Scientist: The target is nitrogen regulatory protein P-II from Spirochaetia, with this sequence: MNLLIISLLDLDYKEDVLLALQSAGIQTASVWDAQNLNRSLESEFSVFSGFFSGGDPHKDEKLIIFSHIKDKSEAKEFISNLEAGGVPLTKDDILNMYVVPASLVFSQETGLIE

The starting design is a 68-residue minibinder: DFSGLSDKEITQAKIIANAAVPLARRLIEDEGFSKEEALERGYNKQEPLLGKKASAVKKLMAEYSKDL

Co-folded model of the target and the binder:
Amino acid sequence: MNLLIISLLDLDYKEDVLLALQSAGIQTASVWDAQNLNRSLESEFSVFSGFFSGGDPHKDEKLIIFSHIKDKSEAKEFISNLEAGGVPLTKDDILNMYVVPASLVFSQETGLIE
Amino acid sequence: DFSGLSDKEITQAKIIANAAVPLARRLIEDEGFSKEEALERGYNKQEPLLGKKASAVKKLMAEYSKDL
């Protein structure tokens, strides 16, 4: 079993990412609100942020998405599905993805798995 | 070519269609299903997500599965 972690940086693609997870059968995902540190630093150091940025309050927001998956092939299919939709993952700063081995997993669907 | 679908819905149809083909490939290669039967099973697994994208997903699956 593996932990799938997605750091979604561009929320314009949130619906596409969630759809791609569901299409791949990844249904146990949890979503956390987070902030992009690099974009937050720009706001923190600028006394004129309202003059330059145009006041978009969501530009520093991101999501952290967590789920468990059987193996990393499911995560590779998820990436392939987004690319097939035309989501420009390698050209734009849209998301980062990590697959981490899990030594122990519990869920209602799987029970306790080592 | 995607009559009645927004750009977002077209993106979603492509995502769904590409997700359906790996199951069909495994059914053909590992279990000996016909291409038609395997694609039907892949499509049906996506049915809750289709909405008005259903026709586009079927056409895209036919395109994406030409190598099966």

Where does it sit on the target?

Colleague: On a mostly helical site, with target Asp16, Leu19, Ala20 and Ser23 along one side and Glu77, Ser80, Asn81, Leu82, Ala84 and Gly85 along the other. All the structures and outcomes here are computed predictions, with no experimental test behind them.

The binder's first helix supplies most of the interface, with its Ile15 bridging the two sides. Binder Lys8 and Arg26 form salt bridges with target Asp16 and Glu77, respectively, while binder Gln46 and Leu49 meet the target around Ser23.

Scientist: What happens with K14L, I15L and P22E together?

Colleague: Predicted affinity falls, so the start remains our working design. Originally, binder Lys14 rests against target Gly85, Ile15 against target Leu19, Ala20 and Leu82, and Pro22 against target Glu77. The candidate cannot be placed reliably, leaving its contacts unknown. A glutamate beside Glu77 might be repelled, but the replacements cannot be judged separately.

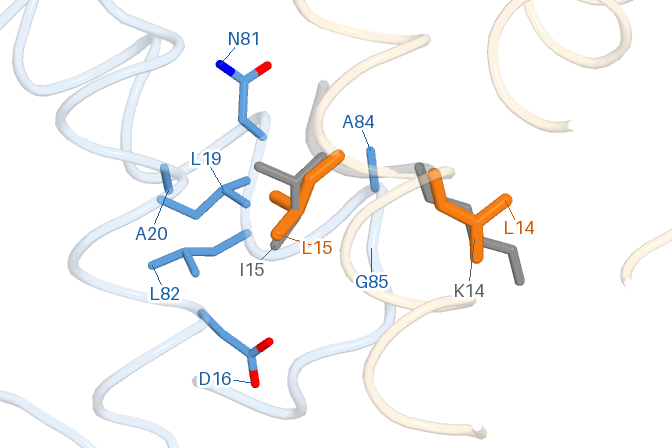
Binder replacements I15L and K14L are shown with old side chains gray and new ones orange, near target residues in blue, including Leu19, Leu82 and Gly85. Throughout, dashed lines are the polar contacts of just the one model drawn; the discussion ignores those that don't recur across predictions.

Scientist: How about K8L with K14E?

Colleague: That pair is expected to hurt badly and is dropped. No dependable binding arrangement emerges. Leucine cannot reproduce binder Lys8's salt bridge to target Asp16 or its hydrogen bond to the target's Asp12 backbone. Both replacements also make the binder more negative, which may suit this acidic site poorly.

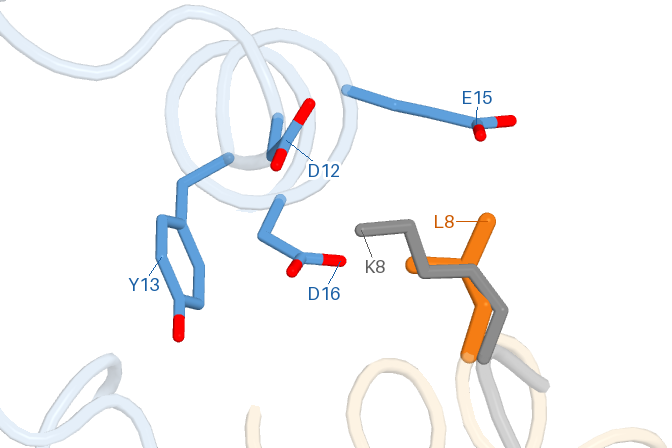
Binder replacement K8L is laid onto the earlier design's pose beside target Asp12, Tyr13, Glu15 and Asp16.

Scientist: And I16Q alone?

Colleague: It is predicted to impair binding, so the working design is unchanged. Binder Ile16, in the first helix, lies against target Leu19, and with glutamine the binder's placement becomes uncertain. A more polar side chain may cover that leucine less well in this setting.

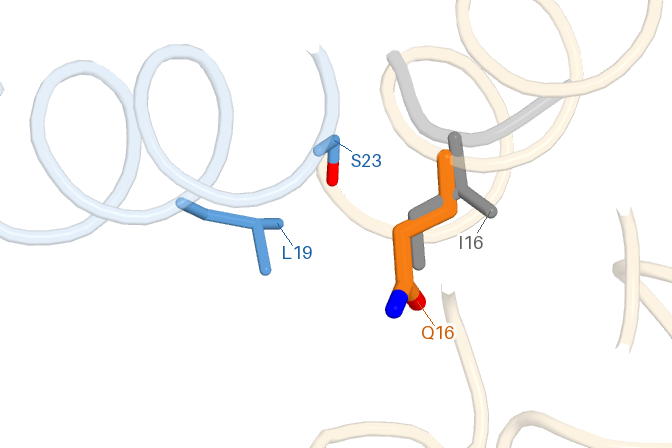
Binder replacement I16Q is shown with target Leu19 and Ser23.

Scientist: What do T11L and I15H do?

Colleague: Predicted affinity falls sharply, and neither is kept. Binder Thr11 hydrogen-bonds to the backbone of target Gly85, which a leucine side chain cannot do. Histidine puts a polar ring into the largely nonpolar space occupied by binder Ile15. Either could be responsible, and there is no trustworthy complex to inspect.

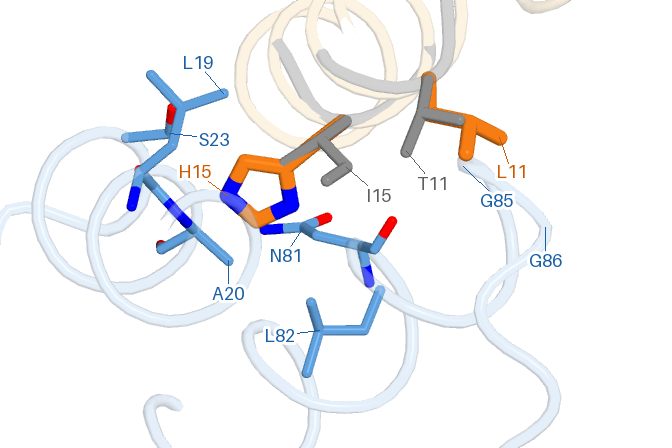
Binder replacements I15H and T11L are laid onto the earlier design's pose near target Leu19, Ala20, Asn81, Leu82 and Gly85.

Scientist: What about Q12H?

Colleague: Predicted affinity rises, and this candidate becomes the working design. Binder Gln12 hydrogen-bonds to target Glu15 and touches Leu19. Histidine keeps the leucine contact but bonds to target Asp16 instead, also lying against it, while binder Ile15 loses touch with that aspartate. The ring probably fits because it offers both a flat surface and a hydrogen-bond donor.

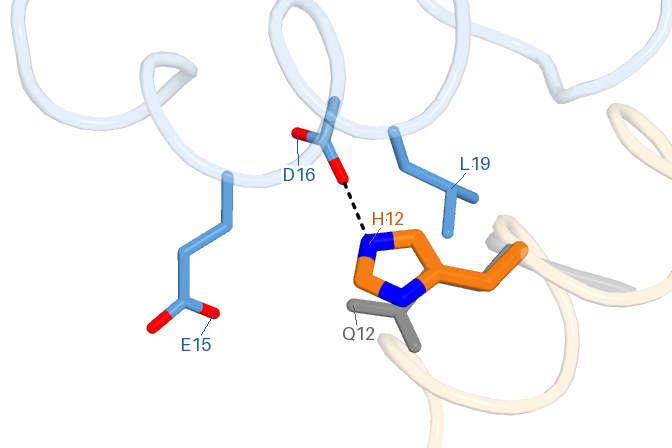
Binder replacement Q12H is shown with target Glu15, Asp16 and Leu19.

Scientist: How does L49E fare?

Colleague: It is expected to hurt, so leucine stays. From its loop, binder Leu49 touches target Leu19, Gln22 and Ser23, whereas glutamate finds no lasting partner. Binder Gln46 also loses part of its hold on target Ser23, and binder Ile15 trades target Leu82 for Asp16. A negative charge here seems to unsettle the neighboring interface.

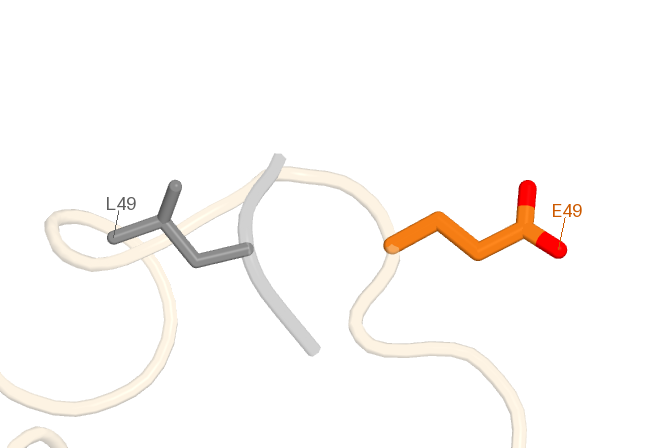
Binder replacement L49E is shown with the old binder laid onto the new pose and no target residue close enough to draw.

Scientist: Suppose H12F comes with L49Y?

Colleague: Together they are predicted to impair binding severely, and both are discarded. Phenylalanine cannot make binder His12's hydrogen bond to target Asp16, and tyrosine may be too bulky where binder Leu49 meets the target helix. These are inferences, since the candidate has no reliable orientation on the target.

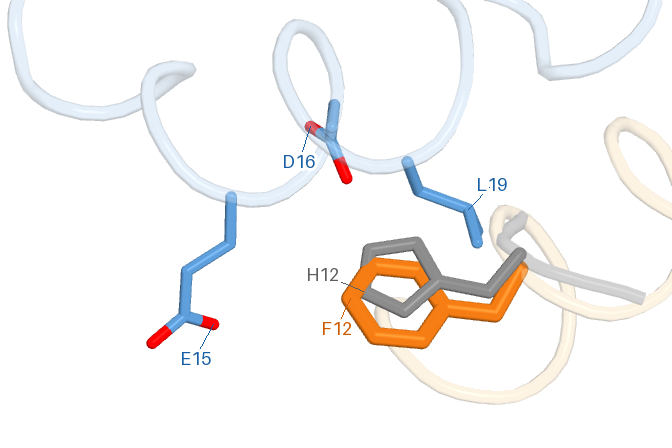
Binder replacement H12F appears beside target Glu15, Asp16 and Leu19.

Scientist: What does S3P do?

Colleague: Predicted affinity is essentially unchanged, and the working design keeps serine. Neither residue at this binder loop position engages the target steadily. Binder His12 picks up a contact with target Glu15, without evident benefit.

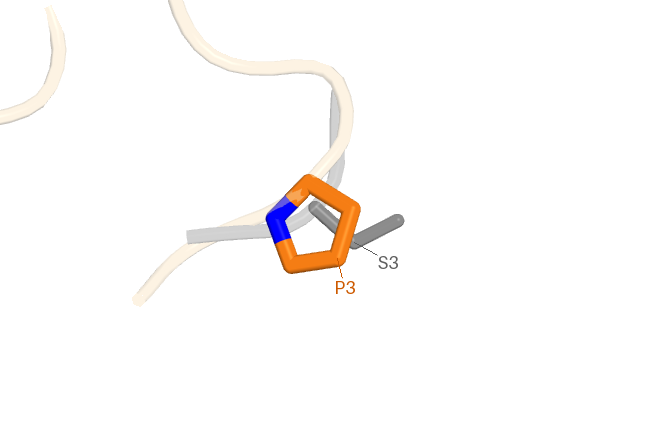
Binder replacement S3P is shown with no target residue near enough to draw.

Scientist: And N18F, R26Y and Q46T as a group?

Colleague: Predicted affinity falls steeply, so the group is set aside. Binder Phe18 lies against target Ser80 and Ala84 but lacks asparagine's hydrogen bond to target Asn81. Binder Tyr26 gives up the salt bridge to target Glu77, and the shorter Thr46, in the binder's second helix, loses the hydrogen bonds to target Ser23. Binder Ile15 also comes away from target Leu82. The lost polar interactions probably matter, though their individual shares are unknown.

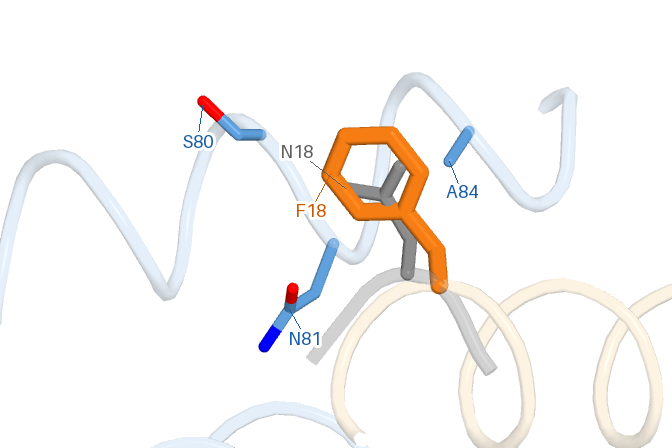
Binder replacement N18F is shown with target Ser80, Asn81 and Ala84.

Scientist: What about I15V by itself?

Colleague: It is expected to hurt a great deal, and isoleucine stays. Valine still touches target Leu19, Ala20 and Asn81 but no longer reaches Leu82. The hydrogen bonds from binder His12 to target Asp16 and from binder Asn18 to target Asn81 disappear too. Valine is only one carbon smaller, which suggests that filling this space helps seat the whole helix.

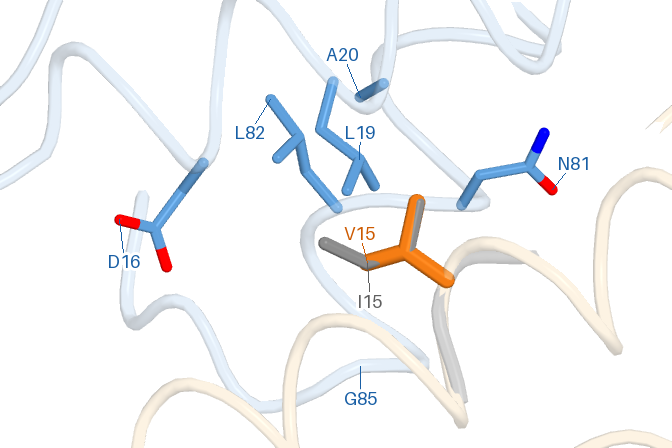
Binder replacement I15V is shown among target Asp16, Leu19, Ala20, Asn81, Leu82 and Gly85.

Scientist: How does the candidate with I15E, A19S and Q46M come out?

Colleague: It is predicted to impair binding greatly and is not carried forward. Its placement is too uncertain to read contacts from. Burying a charge among target Leu19, Ala20 and Leu82 would plausibly be costly. However, binder Ala19 and Gln46 both meet target Ser23, and methionine cannot replace glutamine's hydrogen bonds there, so the cause may be shared.

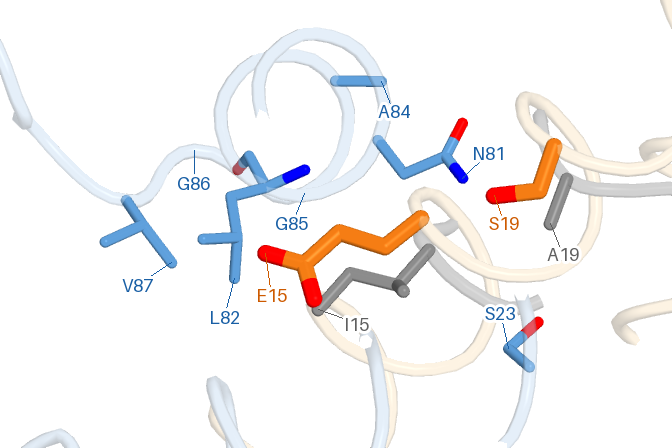
Binder replacements I15E and A19S are laid onto the earlier design's pose near target Ser23, Asn81, Leu82 and Gly85.

Scientist: What happens with A19G and P22L?

Colleague: The pair is expected to help, and both join the working design. Binder Gly19 gives up alanine's contact with target Ser23, but its backbone hydrogen-bonds to target Asn81, restoring a bond seen at the start. Binder Leu22 rests against target Glu77, which proline only grazes in the preceding design. Binder Asn18 gains contacts with target Ser80 and Asn81, although binder Thr11 loses its bond to target Gly85, and binder Lys8 and His12 lie less closely against target Asp16. Perhaps glycine lets the helix settle closer while leucine adds reach, but neither is assessed alone.

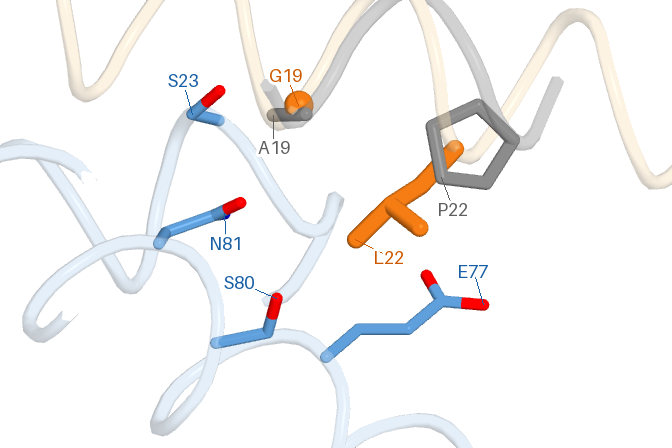
Binder replacements A19G and P22L appear with target Ser23, Glu77, Ser80 and Asn81.

Scientist: And T11Y with N18Q?

Colleague: Predicted affinity falls a long way, leaving the working design as it is. Binder Thr11 sits against target Gly85, where tyrosine may not fit. Binder Asn18 hydrogen-bonds to target Ser80 and Asn81, and the longer glutamine could overshoot them. Without a dependable structure, both explanations remain tentative.

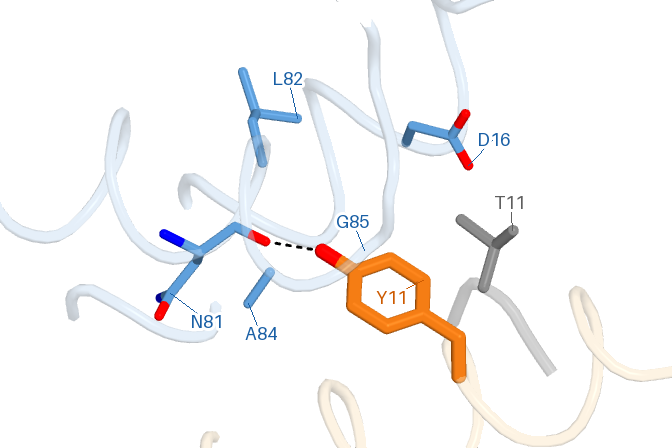
Binder replacement T11Y is shown with target Asp16, Asn81, Leu82, Ala84 and Gly85.

Scientist: What about I16Q, K45L and Y64W together?

Colleague: They are predicted to improve binding, and all three are kept. Binder Gln16 touches target Leu19, as isoleucine does. Where binder Lys45 has no steady partner, Leu45 lies against target Gly25 and bonds through its own backbone to target Gln22. In the binder's third helix, Trp64 rests on target Ala84, which tyrosine scarcely reaches. Binder Leu49 meanwhile loses contact with target Ser23.

Since I16Q alone is expected to hurt the starting design, the new contacts from the second and third helices may outweigh its cost, or glutamine may suit the altered surroundings better.

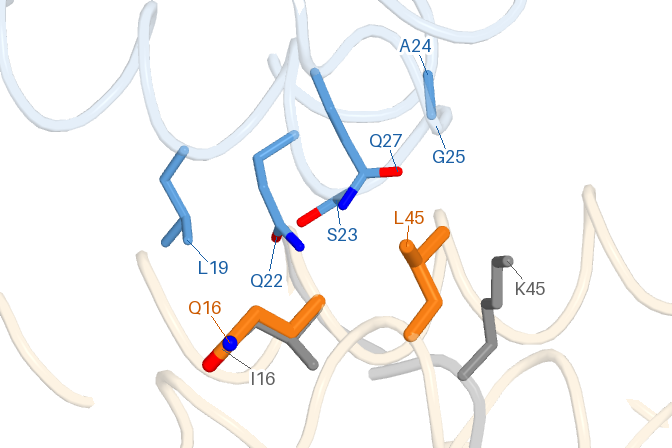
Binder replacements K45L and I16Q are shown near target Leu19, Gln22, Ser23 and Gly25.

Scientist: How do N18G and L22R fare?

Colleague: Predicted affinity falls, and neither is adopted. Binder Arg22 keeps the contact with target Glu77, reaches target Ser80 and hydrogen-bonds to Asn81. Binder Gly18, however, only brushes target Asn81, giving up asparagine's hydrogen bonds and its contact with target Ala84. Arginine apparently does not compensate, and another glycine may also loosen the helix.

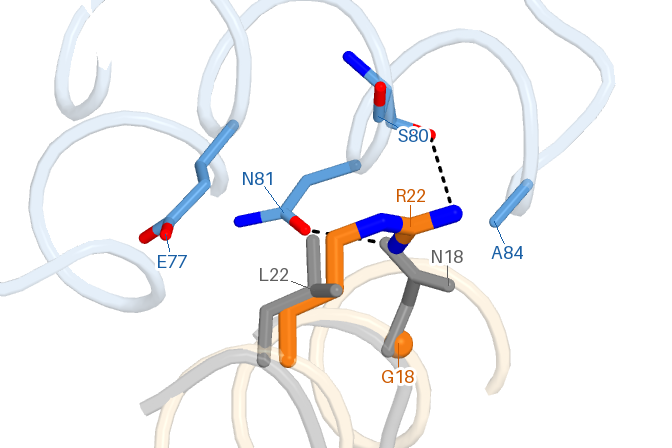
Binder replacements L22R and N18G appear with target Glu77, Ser80, Asn81 and Ala84.

Scientist: And L49Q?

Colleague: Predicted affinity holds about level, so the working design keeps leucine. Glutamine retains the contact with target Leu19 and loses the one with target Gln22. Set beside L49E, this suggests that the position tolerates polarity better than negative charge, though the two candidates have different backgrounds.

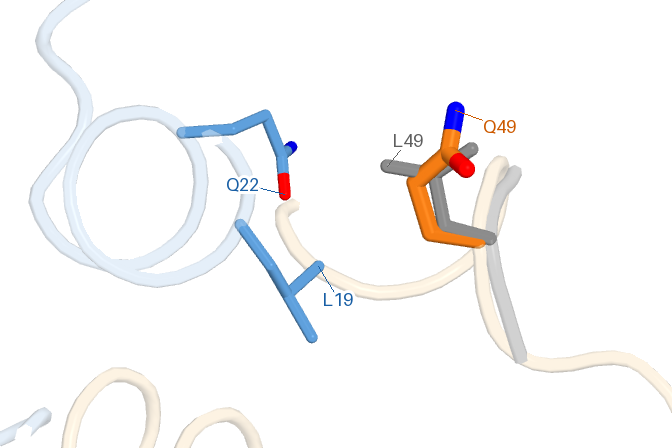
Binder replacement L49Q is shown with target Leu19 and Gln22.

Scientist: Which design comes out best overall?

Colleague: The one carrying Q12H, I16Q, A19G, P22L, K45L and Y64W. Its predicted affinity is far above the start's, and its interface is modelled with confidence. Its sequence is: DFSGLSDKEITHAKIQANGAVLLARRLIEDEGFSKEEALERGYNLQEPLLGKKASAVKKLMAEWSKDL

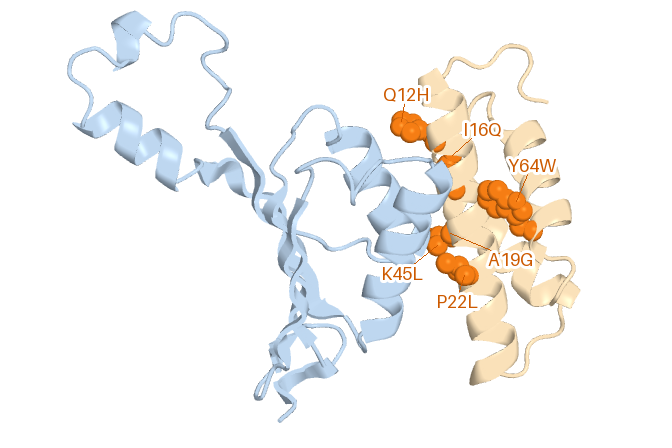
The final complex is shown with the target pale blue, the binder pale orange and the side chains that differ from the start as orange spheres.

Scientist: So what does this target want from a binder?

Colleague: The predictions favor a helix centered on isoleucine at binder position 15, in the nonpolar space by target Leu19 and Ala20. Around it, they favor well-placed polar groups: binder His12 for target Asp16, Asn18 for target Ser80 and Asn81, Thr11 for the target's Gly85 backbone, Arg26 for target Glu77 and Gln46 for target Ser23. Of these, only positions 12 and 15 are supported by single replacements.

They also favor binder Gly19 paired with Leu22, and the combination that brings hydrophobic Leu45 and Trp64 against target Gly25 and Ala84. Binder position 49 accepts leucine or glutamine. The predictions argue against shortening binder Ile15 or putting glutamate at position 49 and, less directly, against adding negative charge along the first helix or trading its hydrogen-bonding side chains for nonpolar bulk.